Side chains at the interface of a nanobody and an acyl carrier protein

The surface this nanobody covers runs along one helix of its target, an acyl carrier protein from Bacillota, then across a loop and onto another helical stretch. It mixes nonpolar side chains with charged ones. Every structure and binding outcome here is computed, and none is measured.

Target sequence: MMSRKEIMDKIQDIFRNNFDDDTLIITESTSAQDIEDWDSFEQMRLIVAMEHEFKIKLDIRAVAALKDVGDMSRLIEKKLSIAQ

Starting nanobody: QVQLVETGGGLVQAGGSLRLSCVASGGSFIIDVTGWFRQAPGKERDFVAGIIYSIGETYYQDSVKGRFTISRDNAKNTVYLQMNSLKPEDTAVYYCKALVRRISGGGSSELVWGRGTLVTVSS

In silico complex, binder last:
């Protein structure tokens, strides 16, 4: 089973790729308020990237509840545990 | 190779309605996200509405929420923007933007813009 740290490391790579910034550092408390270019379109791109990277399917209610990267990592962790 | 073409723009009086269409074509691809943006004269291009295809989640700019509805027809590779209760401040060129993946090979992702369709809302 993938650890929370491994999940966070992959999320870090997703953010750096999507925002085209190799120096970007994220934490579990990182939110759209912390990244200037993180608008609704970028939110949608991030969700798609998470689905593809982790080979999971997210649902409408879970996605609507995401407020920060910590929420993303917990949702991914939950989906990966169900897929086993 | 993937092309997006917007249609449905025109002149409409305040309070009226229009439906915009964004049609994707050009080979074998999967659309992951489509967004509508608009650019008023002298302003930057701003996000209006978007949809994630895999989960059906939609997003709206606050100023259009409740008035505009994004929807899709996957069989036609088409996304719609239903615009109701139009106001003069909605006057802009409307563009669609999509995140697409090629079906062949490694499935590279790319961002594609349409050429835009003009919406003019008269008072």
């Amino acid at each position: 089973m993938m650890s929370r740290k491994e999940i966070m490391d992959k999320i870090q790579d997703i953010f750096r790729n999507n925002f085209d910034d190799d120096t970007l550092i994220i934490t579990e408390s990182t939110s759209a308020q912390d990244i200037e270019d993180w608008d609704s379109f970028e939110q949608m791109r991030l969700i798609v990237a998470m689905e593809h990277e982790f080979k999971i399917k997210l649902d409408i209610r879970a996605v609507a509840a995401l407020k920060d990267v910590g929420d993303m990592s917990r949702l991914i962790e939950k989906k990966l545990s169900i897929a086993q | 190779q993937v092309q997006l073409v917007e249609t449905g723009g025109g002149l409409v009086q305040a309070g009226g309605s229009l439906r915009l269409s964004c049609v994707a074509s050009g080979g074998s691809f999967i659309i992951d996200v489509t967004g509508w943006f608009r650019q008023a004269p002298g302003k930057e291009r701003d996000f209006v509405a978007g949809i994630i295809y895999s989960i059906g989640e939609t997003y709206y700019q606050d100023s259009v929420k409740g008035r505009f509805t994004i929807s899709r027809d996957n069989a036609k590779n088409t996304v719609y923007l239903q615009m109701n209760s139009l106001k003069p401040e909605d006057t802009a060129v409307y563009y669609c933007k999509a995140l697409v993946r090629r079906i062949s090979g490694g499935g590279s992702s790319e961002l594609v813009w349409g050429r835009g369709t003009l919406v003019t809302v008269s008072s």

Numbering runs sequentially along each chain, without an antibody scheme. Replacements are always in the binder, in its framework or its binding loops, CDR1 to CDR3. Each trial is compared with the baseline, the best design up to that point.

Q: Is binding predicted to get worse or better with R101V?

A: Much worse, most likely. In CDR3, R101 rests against target H52 and hydrogen-bonds to it, whereas the short valine finds no lasting partner. Binder I55 also loses touch with target V63. These losses may contribute, though one replacement cannot show that arginine itself is required. The starting design remains the baseline.

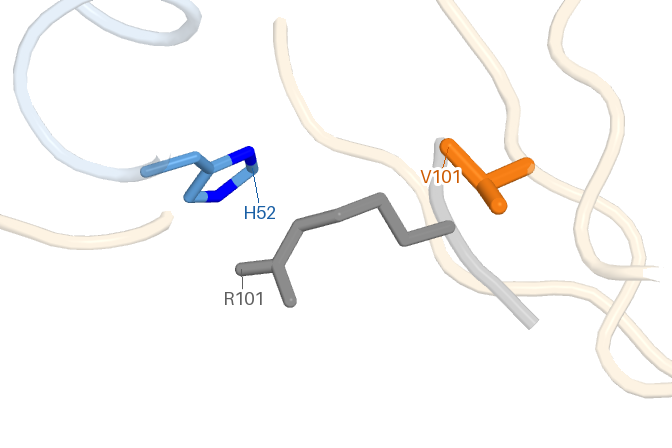
R101V beside target H52, with the old side chain gray, the new one orange and the target's residues blue. Each close-up shows one of several predicted models, with close polar atoms joined by dashes; a bond that most other predictions lack is treated as absent in the text.

Q: True or false: Y59F+L99G would boost predicted affinity.

A: False; it stays about level. In CDR2, Y59 lies against target S40, Q43 and M44, and phenylalanine trades Q43 for F41. CDR3 position 99 is marginal to the interface before and after. The binder shifts, so that its I52 exchanges target I47 for V48 and I60, and its S54 loses a hydrogen bond to target E51. Gains and losses may cancel, and neither replacement is kept.

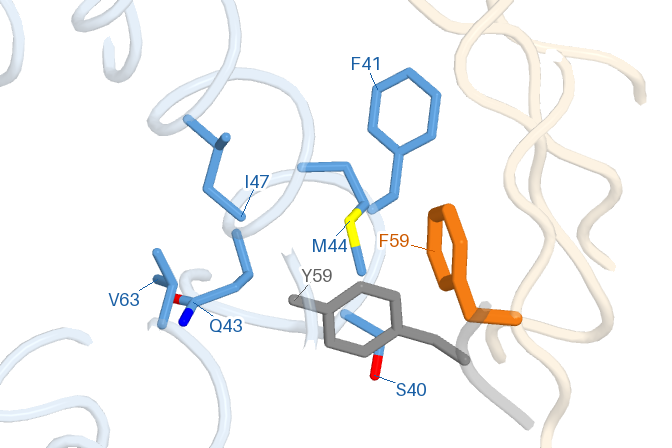
Y59F with target S40, F41, Q43, M44, I47 and V63.

Q: What is the expected binding outcome of G35E relative to the baseline?

A: Likely impaired, and severely. G35 in CDR1 just grazes target F41, and with glutamate there the prediction cannot settle on a bound arrangement. A long, charged side chain plausibly has no room beside that nonpolar ring. Glycine stays.

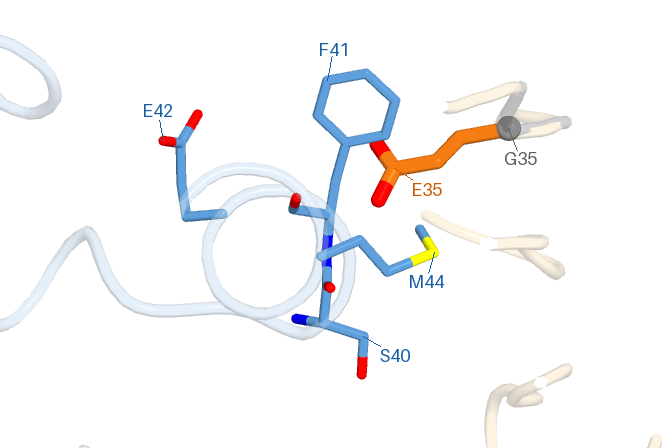
G35E laid onto the earlier design's pose, near target S40, F41, E42 and M44.

Q: Is D32N+L111Y predicted to be deleterious to binding?

A: Yes, highly deleterious. In the baseline, D32 of CDR1 meets target V48, and L111 of CDR3 lies against target F41 and R45. The variant has no reliable modelled placement. The bulkier tyrosine may crowd its neighbors, but the blame cannot be assigned to either replacement alone. Both are dropped.

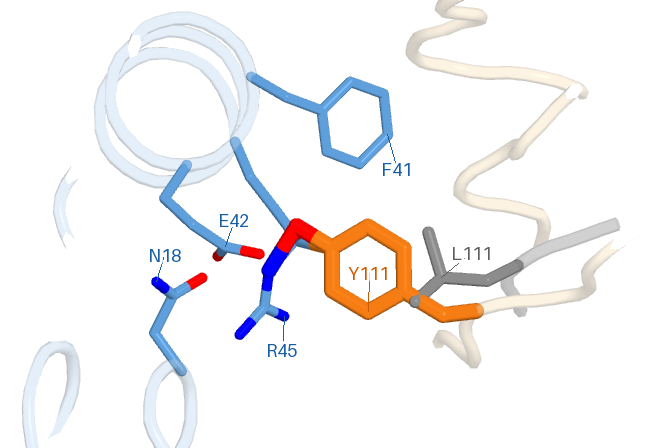
L111Y with target N18, F41, E42 and R45.

Q: Statement: D32L+E57L would impair modelled recognition of the target. True?

A: Not true; recognition is predicted to improve. Binder position 32 still meets target V48, now with a nonpolar side chain. In CDR2, E57 only skirts target I60, V63 and A64, whereas leucine settles against I60 and V63, and binder I55 gives up V63. Removing acids from beside nonpolar surfaces plausibly helps, though the share of each replacement is unknown. The pair enters the baseline.

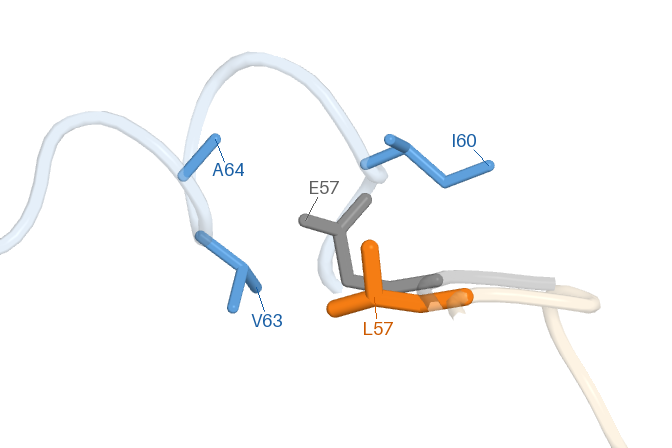
E57L with target I60, V63 and A64.

Q: Does L111I compromise predicted binding?

A: No, it is expected to stay intact. Isoleucine touches target F41 and R45 just as leucine does, suggesting that this CDR3 site accepts either branching pattern in a nonpolar side chain of this size. With no clear gain, leucine stays.

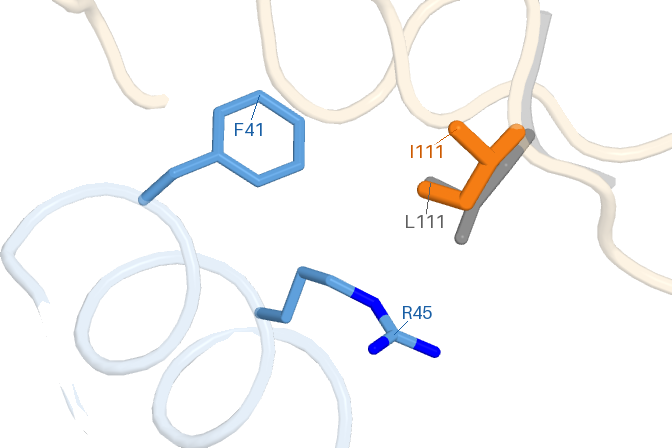
L111I with target F41 and R45.

Q: With S54R, should modelled binding get worse or better?

A: Better, most likely. In the current baseline, S54 of CDR2 only brushes target E51 and K57. Arginine forms a salt bridge with E51, lies along target K57 and hydrogen-bonds to the backbone of target L58. Its length and positive charge appear to suit this polar spot where helix gives way to loop. S54R joins the baseline.

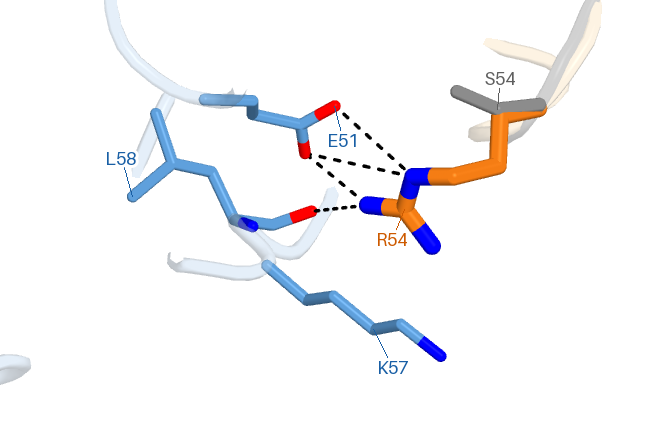
S54R with target E51, K57 and L58.

Q: True or false: G50A would raise the binder's computed affinity.

A: False; it falls sharply. G50 in CDR2 sits at the edge of contact with target M44, while alanine presses on target F41. Binder F47 leaves M44 for target D39, binder R54 slips off target K57, and binder K97 gains a salt bridge with target E42. Even a methyl group seems enough to disturb the fit here, so glycine stays.

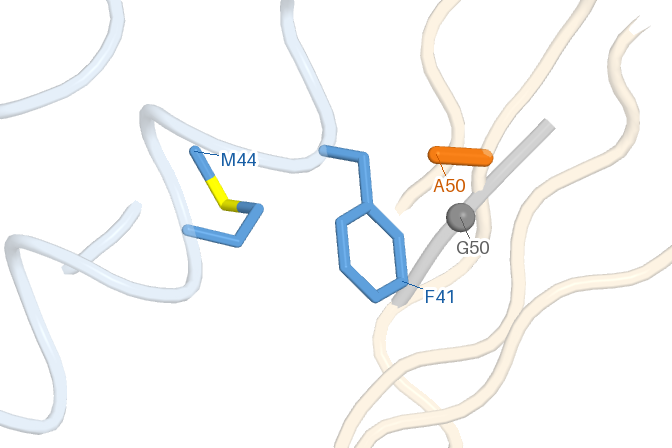
G50A with target F41 and M44.

Q: How is G56N expected to bind relative to the baseline?

A: Likely comparably. Glycine and asparagine at this CDR2 position both make only glancing contact with target I60. The added side chain seems to have room but little to engage, and it is not adopted.

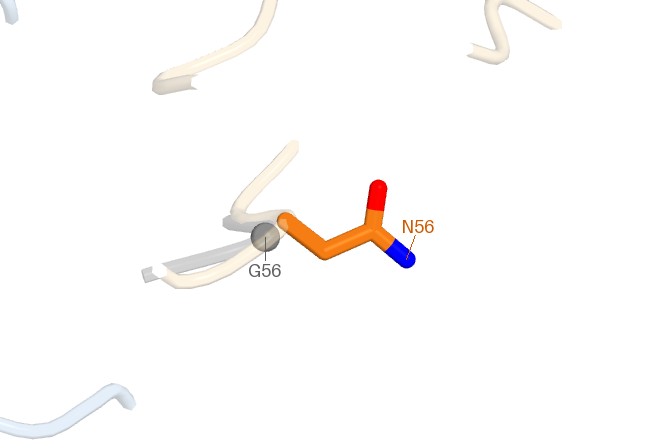
G56N, with no target residue close enough to be drawn.

Q: Is R101S deleterious to predicted binding?

A: No, it is about neutral. In this baseline, R101 touches target H52 without the earlier hydrogen bond, and serine makes no persistent contact. Losing H52 is therefore not always costly. The contrast with R101V could reflect the changed baseline or valine itself. Arginine is retained.

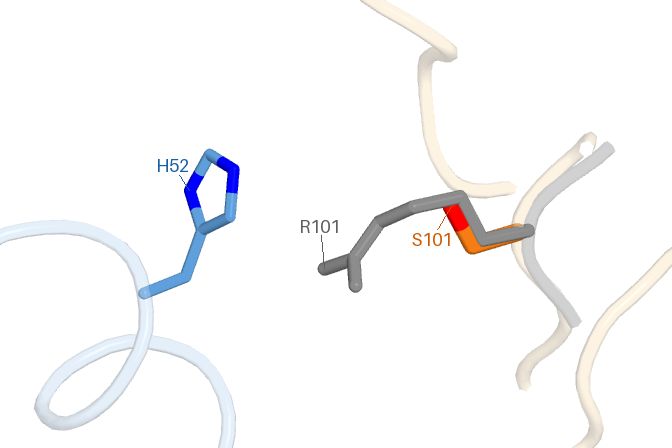
R101S with target H52.

Q: Statement: R101M would impair computed recognition. True?

A: Not true; it is predicted to hold steady. Methionine is long like arginine but uncharged, and it does not keep a hold on target H52. As with serine, that contact appears dispensable in this design. The baseline is unchanged.

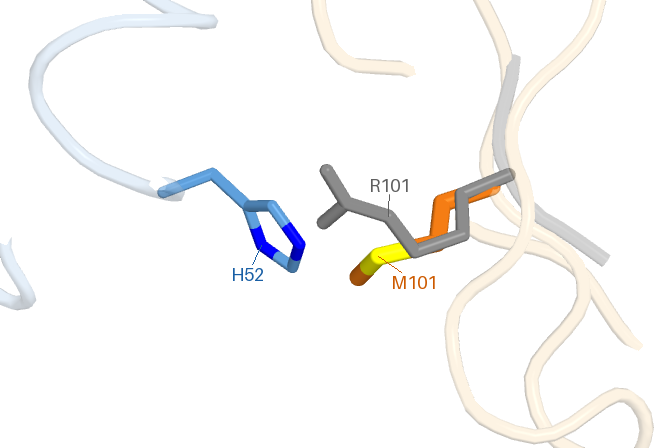
R101M with target H52.

Q: Does I52F compromise binding in the prediction?

A: Yes, expected binding is badly compromised. I52 of CDR2 sits against target M44 and I47, and phenylalanine reaches target V48 and I60 as well. However, binder R54 loses its hydrogen bond to the target L58 backbone, and binder L57 moves from target V63 to R61. Binder Y59 picks up target A64, and binder K97 pairs with target E42. The ring probably displaces its neighbors at a cost that the extra contacts cannot repay. Isoleucine stays.

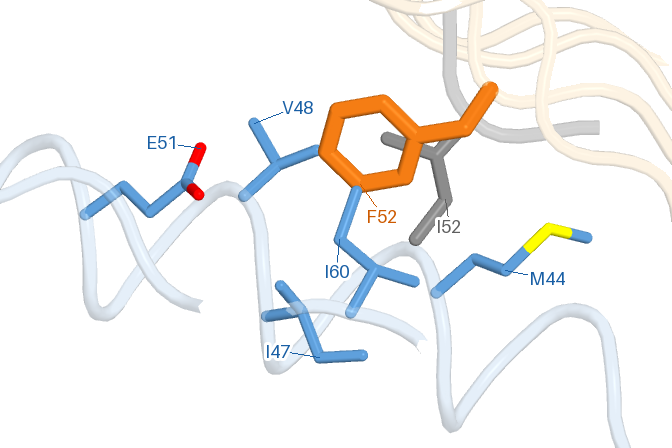
I52F with target M44, I47, V48, E51 and I60.

Q: Would L32I make predicted binding worse or better?

A: Worse, most likely. Both side chains meet target V48, and binder V33 and I52 now reach it too, so the contacts do not explain the decline. Isoleucine's branching near the backbone may suit CDR1 less well. Leucine is kept.

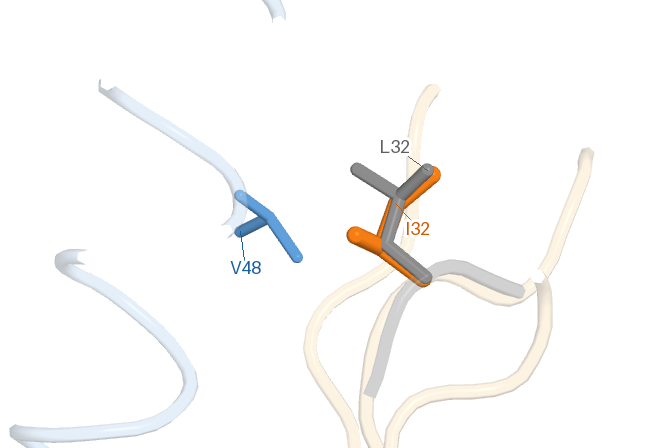
L32I with target V48.

Q: True or false: L57A would boost modelled affinity.

A: True, it is predicted to rise. Leucine rests on target I60 and V63, which alanine hardly reaches, but nearby binder I55 gains contact with target E51 and D59. The smaller residue may let CDR2 seat more closely. Leucine's own contacts thus seem unnecessary, and any earlier benefit at this position may have come from removing glutamate. L57A enters the baseline.

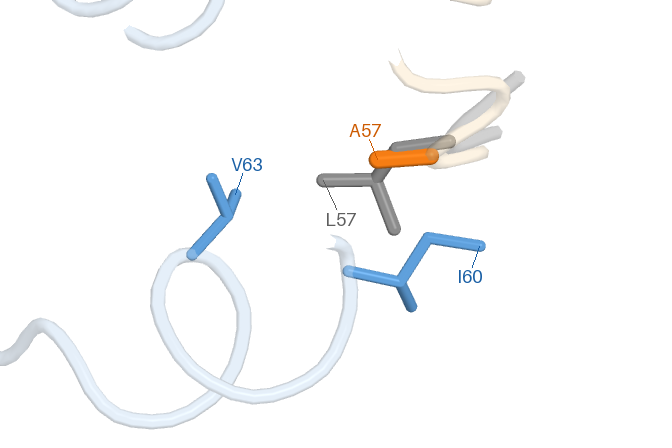
L57A with target I60 and V63.

Q: What binding outcome is expected for Y59Q against the baseline?

A: Likely impaired, by a wide margin. Tyrosine covers target S40, Q43 and M44. Glutamine hydrogen-bonds to S40, keeps M44 and reaches target I60, but loses Q43. Binder I55 leaves target E51, while binder K97 again pairs with target E42. Since phenylalanine was tolerated alongside L99G, the aromatic ring probably matters more than a polar group. Tyrosine stays.

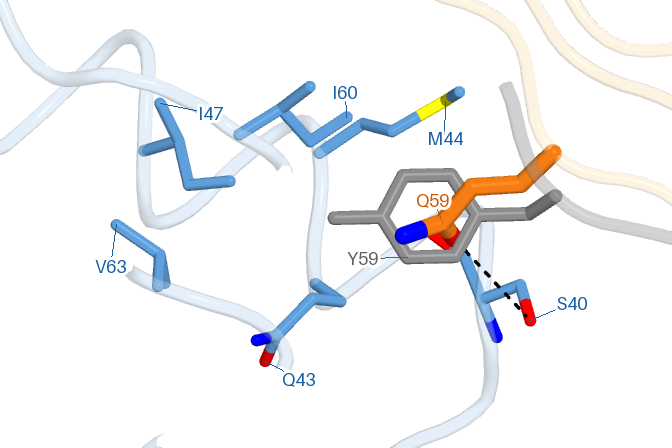
Y59Q with target S40, Q43, M44, I47, I60 and V63.

Q: On the baseline that now carries A57, is R101S predicted to be deleterious?

A: No, it is roughly neutral. Serine again gives up arginine's contact with target H52 at little apparent cost, which suggests this spot is peripheral. The replacement is not carried forward.

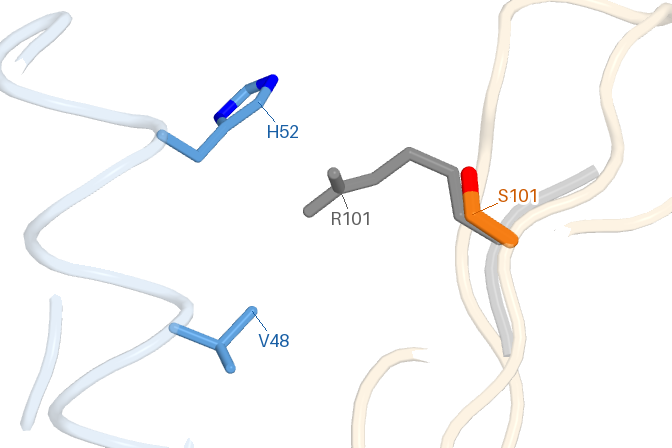
R101S with target V48 and H52.

Q: Statement: on this same baseline, R101M would impair modelled recognition. True?

A: Not true; predicted recognition hardly changes. Methionine only skims target H52, where arginine makes fuller contact. Neither the charge nor the closer fit seems to add much here, and arginine remains.

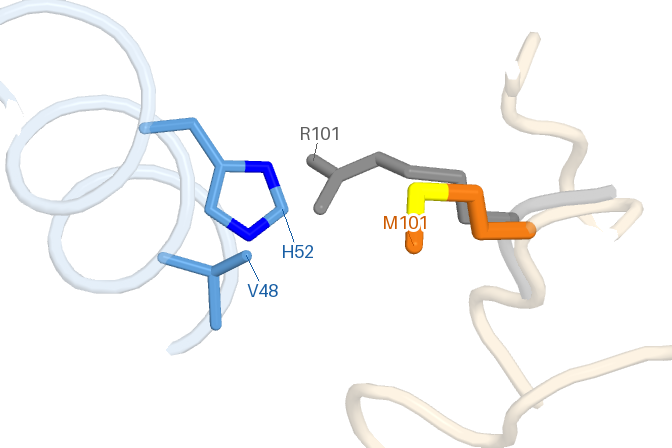
R101M with target V48 and H52.

The best design overall differs from the start by D32L+S54R+E57A. It is predicted to bind far better than the starting nanobody, and its interface is modelled with confidence.

Final nanobody: QVQLVETGGGLVQAGGSLRLSCVASGGSFIILVTGWFRQAPGKERDFVAGIIYRIGATYYQDSVKGRFTISRDNAKNTVYLQMNSLKPEDTAVYYCKALVRRISGGGSSELVWGRGTLVTVSS

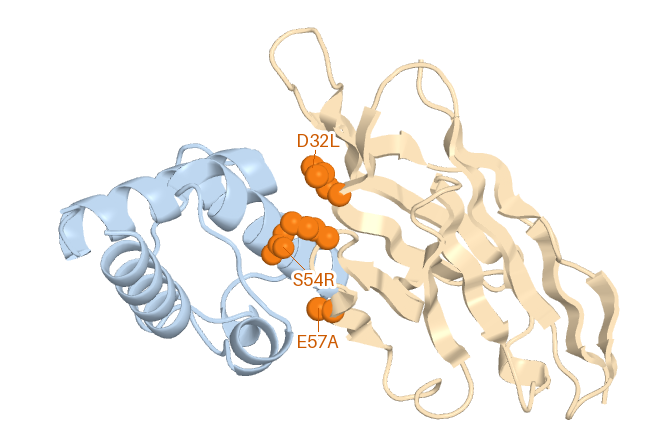
The whole final complex, with the target pale blue, the binder pale orange and the side chains that differ from the start as orange spheres.

The predictions favor a close, largely nonpolar fit around target F41 and M44. Binder V33 and framework F47 meet both, framework F37 and CDR3 residues K97 and L111 flank F41, and binder I52 and Y59 cover M44. Among the side chains tried, the binder does best with isoleucine at 52, an aromatic ring at 59, and leucine or isoleucine at 111. Toward the edges, the predictions favor leucine at binder position 32 against target V48, arginine at 54 to reach target E51 and the L58 backbone, and a small alanine at 57, with binder I55 lying along the target's loop. Binder position 56 tolerates asparagine, and 101 accepts serine or methionine in the later designs, although valine fares very poorly in the starting one.

The predictions argue against filling the spaces at binder G35 and G50, enlarging binder I52 to a ring, trading the ring at 59 for glutamine, or putting isoleucine at 32. New contacts alone are a poor guide: the salt bridge from binder K97 to target E42 appears only in variants predicted to bind much worse. What this surface seems to reward is a side chain that fits without dislodging its neighbors.